Researcher: The target is a DUF4300 family protein from Agathobacter, possibly just one domain of it: IRRKRALRMINILKKTFSDNWKKYGFQIDSNCISLISIAIYDPDSDAMFVGHTGVLIKYSDYYLFVEKIAFEQPYQATKVNNMDELLSILSLRPEYFGEEKEAGPFVYNNGDYVGTLELQG

The starting antibody Fv, numbered sequentially along each chain, is: VH: EVQLVESGGGLVRPGRSLRLSCTVSGFTFSRYMMSWVRQAPGKGLEWISFIRRKFYGYTKEYAASVKGRFTISRDDSKNIAYLQMNSLKTEDTAVYYCTRVFRLSFDGSIRYRLNVWGQGTTVTVSS VL: DIQMTQSPSSLSASVGDRVTITCRTSQDIGSNLAWYQQKPGKAPKLLIFDASILKTGVPSRFSGSGSGTVFTLTISSLQPEDFAAYYCQQNYKVPWTFGQGTRLEIK

Predicted complex (target, then binder):
């Protein structure tokens, strides 16, 4: 029962992110540029928040993912061939993962859920 | 049901050594940083040390007051964190708390908090 | 090292009062501040993290605010169980440091 309730809460939080994106009228008027958001579940507050963002630039047969990994680090661009490759790269960053594997972290392309990162061992 | 239980405290003379243990249960120990915080009688809280998890190479940090004398360590297979205290001084007299550290990357910076505390074990250093 | 100064060092108040405790830091720490409550003879417990986020299970009468170098903990309507010591803590730079504490007594 507790695990079922936690799972339901997490699904509600995932939908809330998408709804808030729509509610506040965020619009990116480009088929070639989008915002990637990594939403992280915090068990101490039972809430989700955006822990990292980056800009995805679509070319004809690949993407560039432009991000700043830490405040004191320079911007970097990573070439990826598809969204699954982007998710794989992000999954190598243990900073996004807490103890609850079922609780994300969740990746959004603009307001659209595109996947949950799984910690690669 | 998350639990941290400290043990190994006691009365020792200055210059001697003591090893504290923190036995954990109710969570995946290897996924968390661990820290020690002490509190001298009638005084405030003092952070002593933390140890990062295996992914970060078990790297450690120490307060200047204990650096070179205390060693933090962990055994992930036993779910135990340790604090080896050498060359003890009377000012090391305190209740020693084991704490679980929640580490989170946020907006490109790293955030920490001590979200679980043990009940503490008392160390008295007296002649 | 980042010095943390709490004011007041001690405070007496009545049930129902609004209580404010201030924590000042010697350097800008952004929002990297936590508040802990310690009841007599007990271990500290986390109340607030990231300056303003309430830990689950903590009563809503507790709130935190501030950023940079000045932070406050507020109890909007003091209850008998709030008699405790309160500590701020920065987690921006090693060594992590605590304020000297504020002892809250119920009149």
């Amino acid at each position: 029962i507790r695990r079922k309730r936690a799972l339901r809460m997490i699904n509600i939080l995932k939908k809330t992110f998408s709804d808030n994106w729509k509610k506040y009228g965020f619009q990116i008027d480009s088929n070639c540029i989008s915002l990637i958001s990594i939403a992280i579940y915090d068990p101490d507050s039972d809430a989700m928040f955006v822990g990292h963002t980056g800009v995805l630039i679509k070319y004809s047969d690949y993407y560039l993912f432009v991000e700043k990994i830490a405040f004191e680090q320079p911007y970097q661009a990573t070439k990826v061939n598809n969204m699954d490759e982007l998710l794989s790269i992000l999954s190598l960053r243990p900073e996004y993962f807490g103890e609850e594997k079922e609780a994300g972290p969740f990746v959004y392309n603009n307001g659209d859920y595109v996947g949950t990162l799984e910690l690669q061992g | 049901e998350v639990q941290l239980v400290e043990s190994g405290g006691g009365l020792v003379r200055p210059g001697r050594s003591l090893r504290l243990s923190c036995t954990v249960s109710g969570f995946t120990f290897s996924r968390y940083m661990m820290s020690w915080v002490r509190q001298a009688p009638g005084k405030g809280l003092e952070w002593i040390s933390f140890i990062r998890r295996k992914f970060y190479g078990y790297t450690k940090e120490y307060a200047a007051s204990v650096k070179g004398r205390f060693t933090i360590s962990r055994d992930d297979s036993k779910n135990i964190a340790y604090l080896q205290m050498n060359s003890l001084k009377t000012e090391d007299t305190a209740v020693y708390y084991c704490t679980r550290v929640f580490r989170l990357s946020f907006d490109g910076s790293i955030r920490y908090r001590l979200n679980v505390w043990g009940q503490g074990t008392t160390v008295t250093v007296s002649s | 090292d980042i010095q943390m100064t709490q004011s007041p060092s001690s405070l007496s108040a009545s049930v129902g009062d609004r209580v404010t405790i201030t924590c000042r830091t010697s350097q800008d720490i952004g929002s990297n501040l936590a508040w802990y409550q310690q009841k007599p003879g007990k271990a500290p417990k986390l109340l607030i993290f990231d300056a303003s986020i309430l830990k689950t299970g903590v009563p809503s009468r507790f709130s935190g605010s501030g950023s940079g170098t000045v932070f406050t903990l507020t109890i909007s309507s003091l209850q008998p169980e709030d008699f405790a010591a309160y500590y701020c803590q920065q987690n921006y730079k090693v060594p992590w440091t605590f304020g000297q504490g504020t002892r809250l007594e119920i009149k």

Modeller: All structures and binding changes here are computed predictions, not measurements.

Researcher: Hypothetically, would heavy Y32->I, F102->G and R113->M together make binding worse or better?

Modeller: Worse, by prediction. In the starting design, our reference, heavy Y32 rests against target E99, heavy F102 against target P43, and heavy R113 forms salt bridges with target D42 and D44. The variant has no reliable pose. Losing the rings and the charge could each matter.

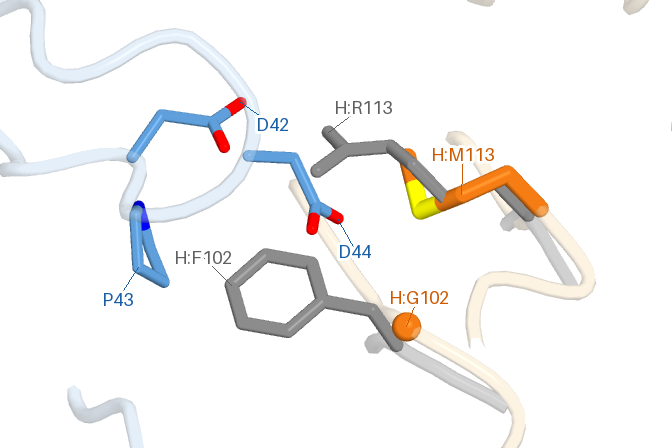
Heavy F102->G and R113->M overlaid on the earlier pose near target D42, P43 and D44, with old side chains gray, new ones orange and target residues blue. Only one of the repeated predictions is pictured each time, with dashes for its possible hydrogen bonds; the discussion ignores those that don't recur across predictions.

Researcher: True or false: with heavy T28->Q, heavy R113->K and light I53->F, the variant binds less tightly than the reference.

Modeller: True, it is predicted to bind less tightly. Heavy T28 only grazes target E99, and light I53 target S45. Lysine keeps heavy R113's charge but lacks its broad hydrogen-bonding tip. With the pose uncertain, no single substitution can be blamed.

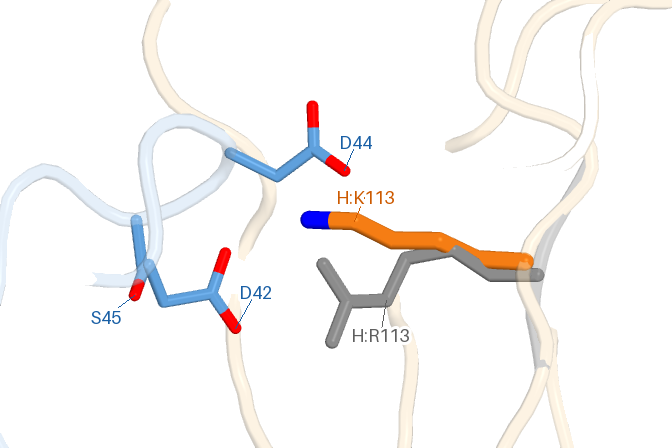
Heavy R113->K overlaid on the earlier pose near target D42, D44 and S45.

Researcher: Do heavy G108->W and R113->N weaken or strengthen binding?

Modeller: They weaken predicted binding, and no dependable pose emerges. Tryptophan adds bulk where glycine brushes target F71, while asparagine cannot form salt bridges with target D42 and D44. Either could be responsible.

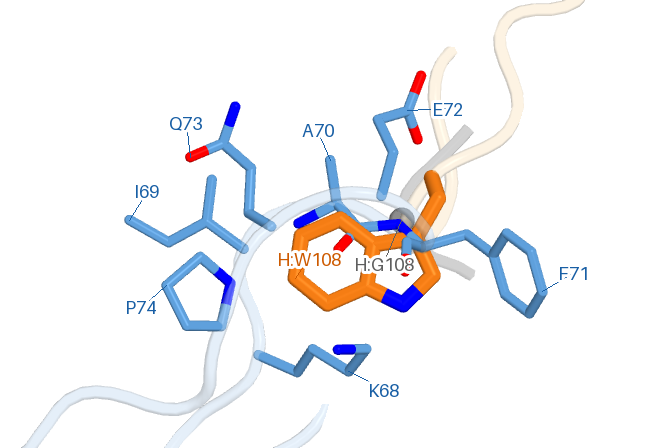
Heavy G108->W overlaid on the earlier pose beside target K68 through P74.

Researcher: Does heavy G108->I reduce affinity?

Modeller: No, predicted affinity increases, making this the reference. Like glycine, isoleucine only skims target F71. Elsewhere, heavy T28 gains a hydrogen bond to target E99, and heavy F102 reaches target D42. Perhaps the branched residue steadies CDR-H3, since its own contact explains little.

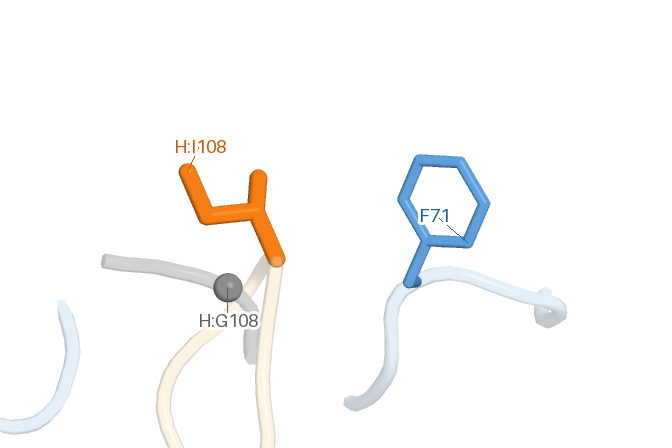
Heavy G108->I near target F71, with the old binder overlaid on the new pose.

Researcher: Relative to the reference, would heavy F55->Y, S105->P and D107->Q raise or lower binding?

Modeller: Raise it, the predictions say, so all three carry forward. Heavy Y55 keeps the CDR-H2 contact with target P94. Heavy P105 nestles against target I40 and E95, where serine just grazed target G51. Heavy D107 hydrogen-bonded to target H52 and T53; glutamine lies against both, bonds to T53's side chain and backbone, and pairs backbone to backbone with target G51. That suggests a closer fit along this strand, though the credit can't be divided.

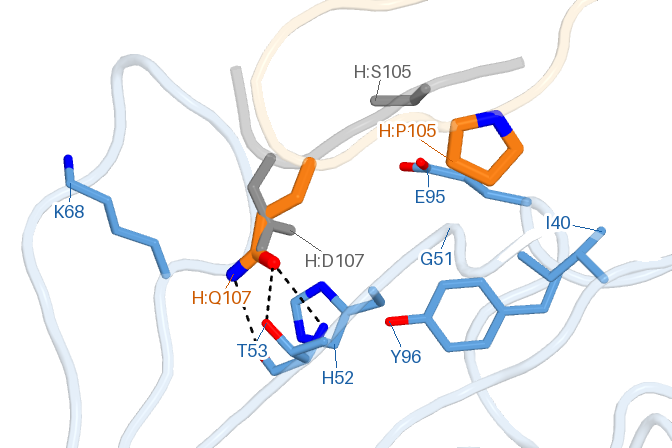
Heavy D107->Q and S105->P with target I40, G51, H52, T53, E95 and Y96.

Researcher: True or false: light K55->R would cost some binding.

Modeller: False; predicted binding is retained, at about the same level. Both residues at this CDR-L2 position form a salt bridge with target D44, so either positive group seems to serve. The reference keeps lysine.

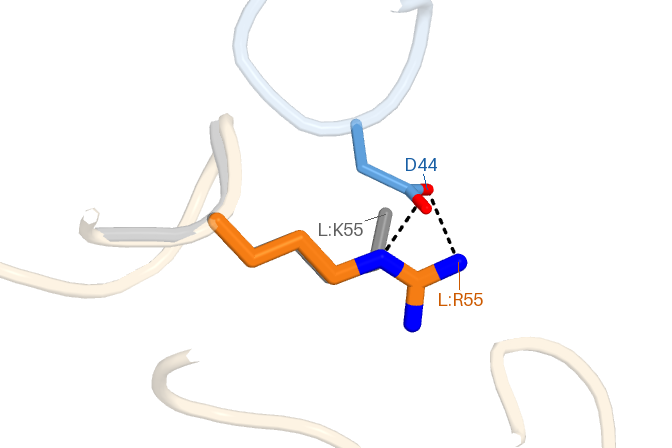
Light K55->R beside target D44.

Researcher: Hypothetically, would heavy T28->N make binding worse or better?

Modeller: Neither, in the model, so threonine stays. Asparagine loses the side-chain hydrogen bond to target E99 but keeps the one from its own backbone, which may be enough at this CDR-H1 position.

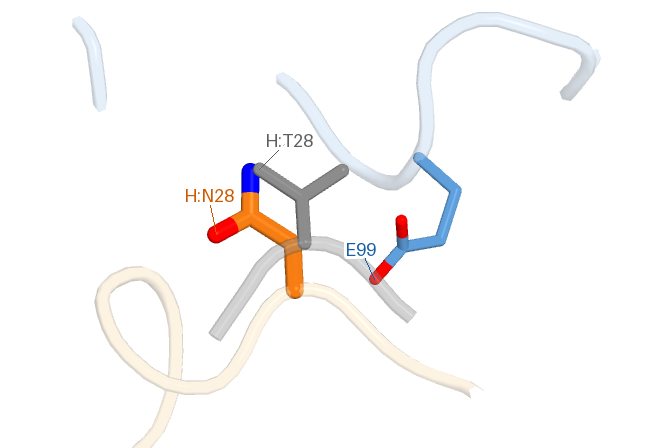
Heavy T28->N beside target E99.

Researcher: True or false: with heavy T28->K and light F49->R, the variant binds less tightly.

Modeller: True, predicted binding is far weaker, with no trustworthy pose. In the reference, heavy T28 hydrogen-bonds to target E99, and light F49, a framework residue, lies across target D42, D44 and S45. Positive charges might seem suited to these acids, but may not replace a flat ring or a compact polar group. Their effects aren't separable.

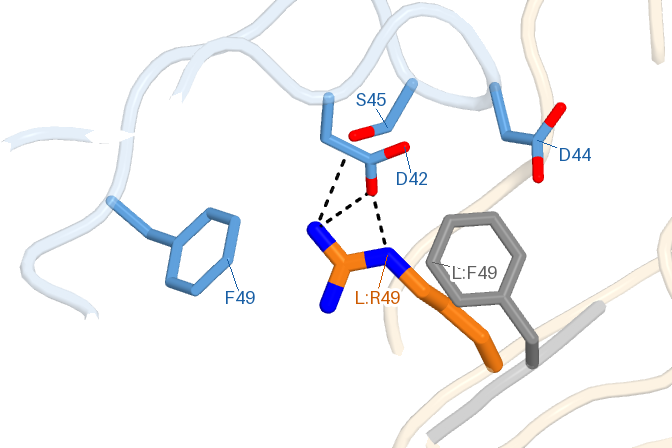
Light F49->R with target D42, D44, S45 and F49.

Researcher: Does heavy F102->L weaken or strengthen binding?

Modeller: It strengthens predicted binding and joins the reference. Leucine keeps the contact with target P43. Heavy I108 now meets target K68 and forms a backbone hydrogen bond with target F71. Heavy Q107 trades its contact with target H52 and its bond to T53's backbone for a bond to target V50's backbone. The smaller side chain may let CDR-H3 settle better.

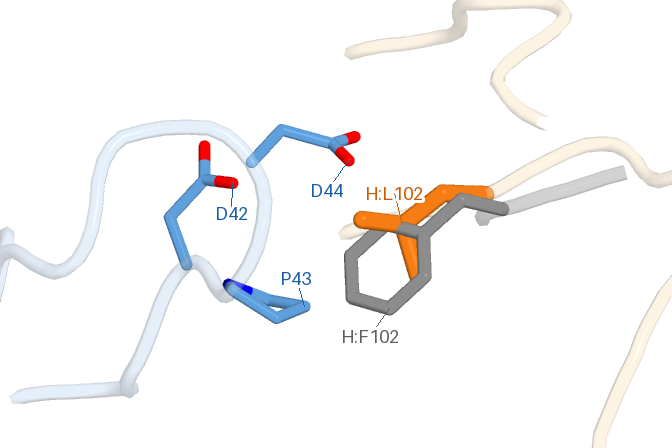
Heavy F102->L with target D42, P43 and D44.

Researcher: Does heavy P105->L reduce affinity?

Modeller: Yes, predicted affinity falls sharply, so proline stays. Leucine still touches target E95 and Y96 but loses target I40. Heavy Q107's hydrogen bond to target T53 and heavy T28's side-chain bond to target E99 also go, despite a new salt bridge from heavy R100 to E99. Proline's compact, rigid ring probably holds the loop in a shape that fits.

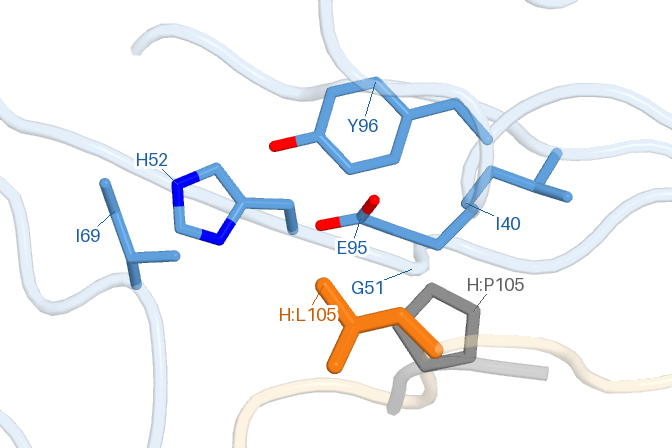
Heavy P105->L with target I40, G51, H52, I69, E95 and Y96.

Researcher: Would heavy Y32->R, R111->M and R113->P be expected to raise or lower binding?

Modeller: Lower it greatly, by prediction, leaving the pose unresolved. Heavy Y32 hydrogen-bonds to target E99 and leans on it, while heavy R111 only brushes target D42 and F49. Proline at heavy 113 cannot bridge to target D42 and D44, and may distort the loop. Any of these could contribute.

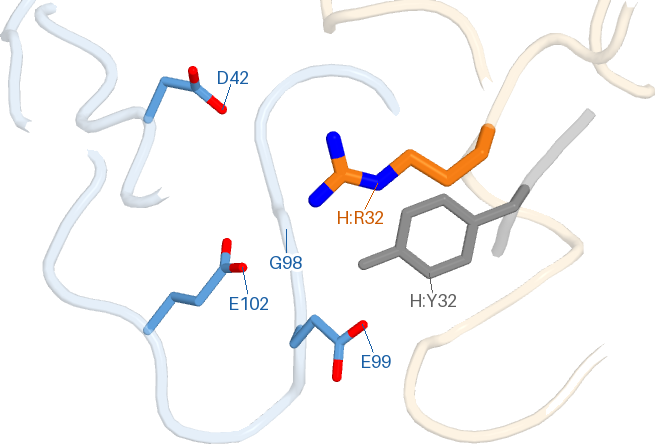
Heavy Y32->R with target D42, G98, E99 and E102.

Researcher: True or false: heavy S109->Y and I110->V would cost some binding.

Modeller: False; the model shows a gain, and both enter the reference. Serine had no lasting target contact, whereas tyrosine rests against target F71. Neither residue at heavy 110 makes steady contact. The aromatic pairing is the likelier cause, though it isn't tested alone.

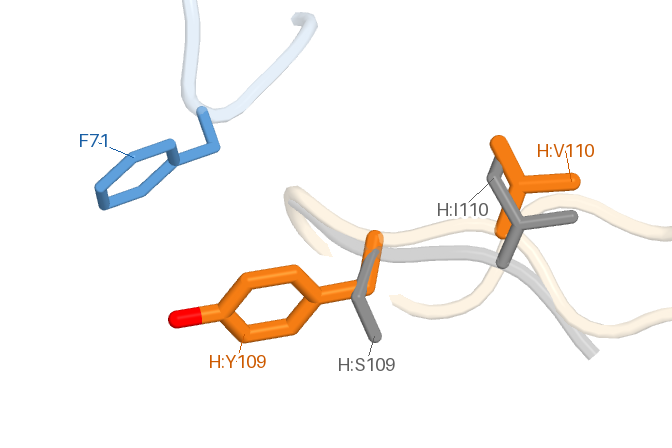
Heavy S109->Y and I110->V near target F71.

Researcher: Hypothetically, would heavy Y32->I alone make binding worse or better?

Modeller: Worse, as modelled, so tyrosine stays. Isoleucine cannot match its hydrogen bond and hardly reaches target E99, and heavy T28 loses its bonds there too. Heavy R100 gains a salt bridge to E99 and heavy R113 leans on target D44, apparently without compensating.

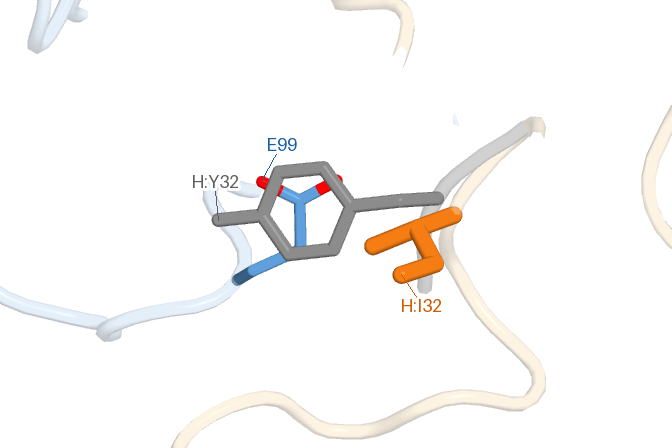
Heavy Y32->I beside target E99.

Researcher: True or false: with heavy R31->H, heavy Q107->R and light T56->I, the variant binds less tightly.

Modeller: True, much less tightly in the prediction. Heavy H31 loses arginine's hydrogen bond to target G98's backbone. Heavy R107 keeps only the backbone pairing with target G51, giving up V50, H52 and T53. Light I56 keeps its backbone bond to target D44 but shifts off S45. Heavy R53 and Y56 gain contacts with target P94 and E95, respectively. Losing glutamine's network is a plausible cause, but isn't isolated.

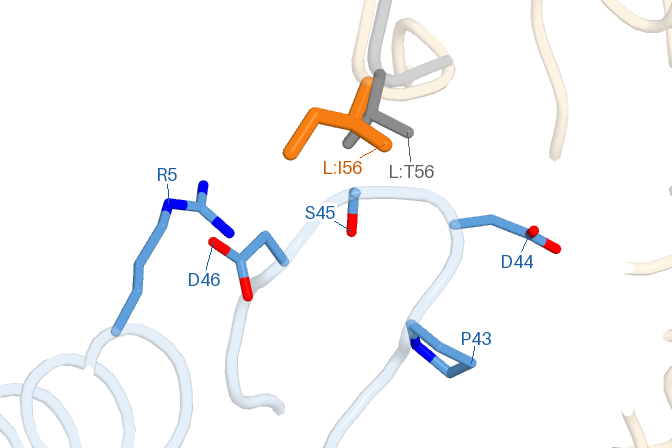
Light T56->I with target R5, P43, D44, S45 and D46.

Researcher: Which design is best overall?

Modeller: The one carrying heavy F55->Y, F102->L, S105->P, D107->Q, G108->I, S109->Y and I110->V. It has a confident modelled interface and is predicted to bind far better than the start: VH: EVQLVESGGGLVRPGRSLRLSCTVSGFTFSRYMMSWVRQAPGKGLEWISFIRRKYYGYTKEYAASVKGRFTISRDDSKNIAYLQMNSLKTEDTAVYYCTRVLRLPFQIYVRYRLNVWGQGTTVTVSS VL: DIQMTQSPSSLSASVGDRVTITCRTSQDIGSNLAWYQQKPGKAPKLLIFDASILKTGVPSRFSGSGSGTVFTLTISSLQPEDFAAYYCQQNYKVPWTFGQGTRLEIK

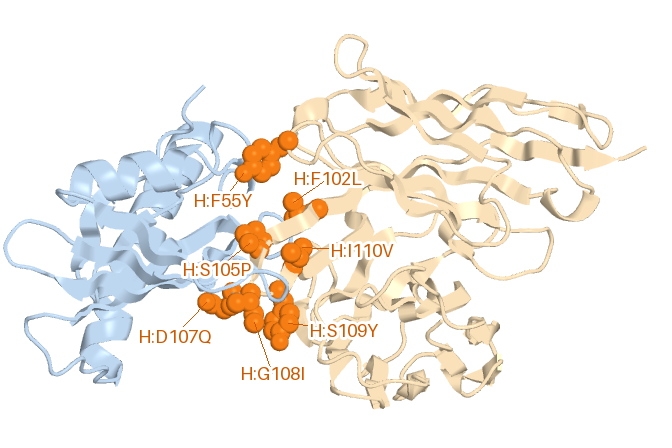
The whole final complex, target pale blue and binder pale orange, with side chains that differ from the start as orange spheres.

Researcher: What does this target want from a binder?

Modeller: The predictions favor a CDR-H3 that follows target V50 through T53, with glutamine at heavy 107 and proline at 105. Nonpolar side chains surround them: heavy L102 meets target P43, heavy L104 and F106 meet target F49, and heavy I108 and Y109 meet target F71.

The acidic patch at target D42 and D44 suits heavy R113, light F49's ring, and lysine or arginine at light 55. Target E99 suits tyrosine at heavy 32 and threonine or asparagine at heavy 28.

The predictions argue against leucine at heavy 105 and isoleucine at heavy 32. Replacing heavy R113, heavy Q107 or light F49 also looks risky, though those losses always come alongside other substitutions.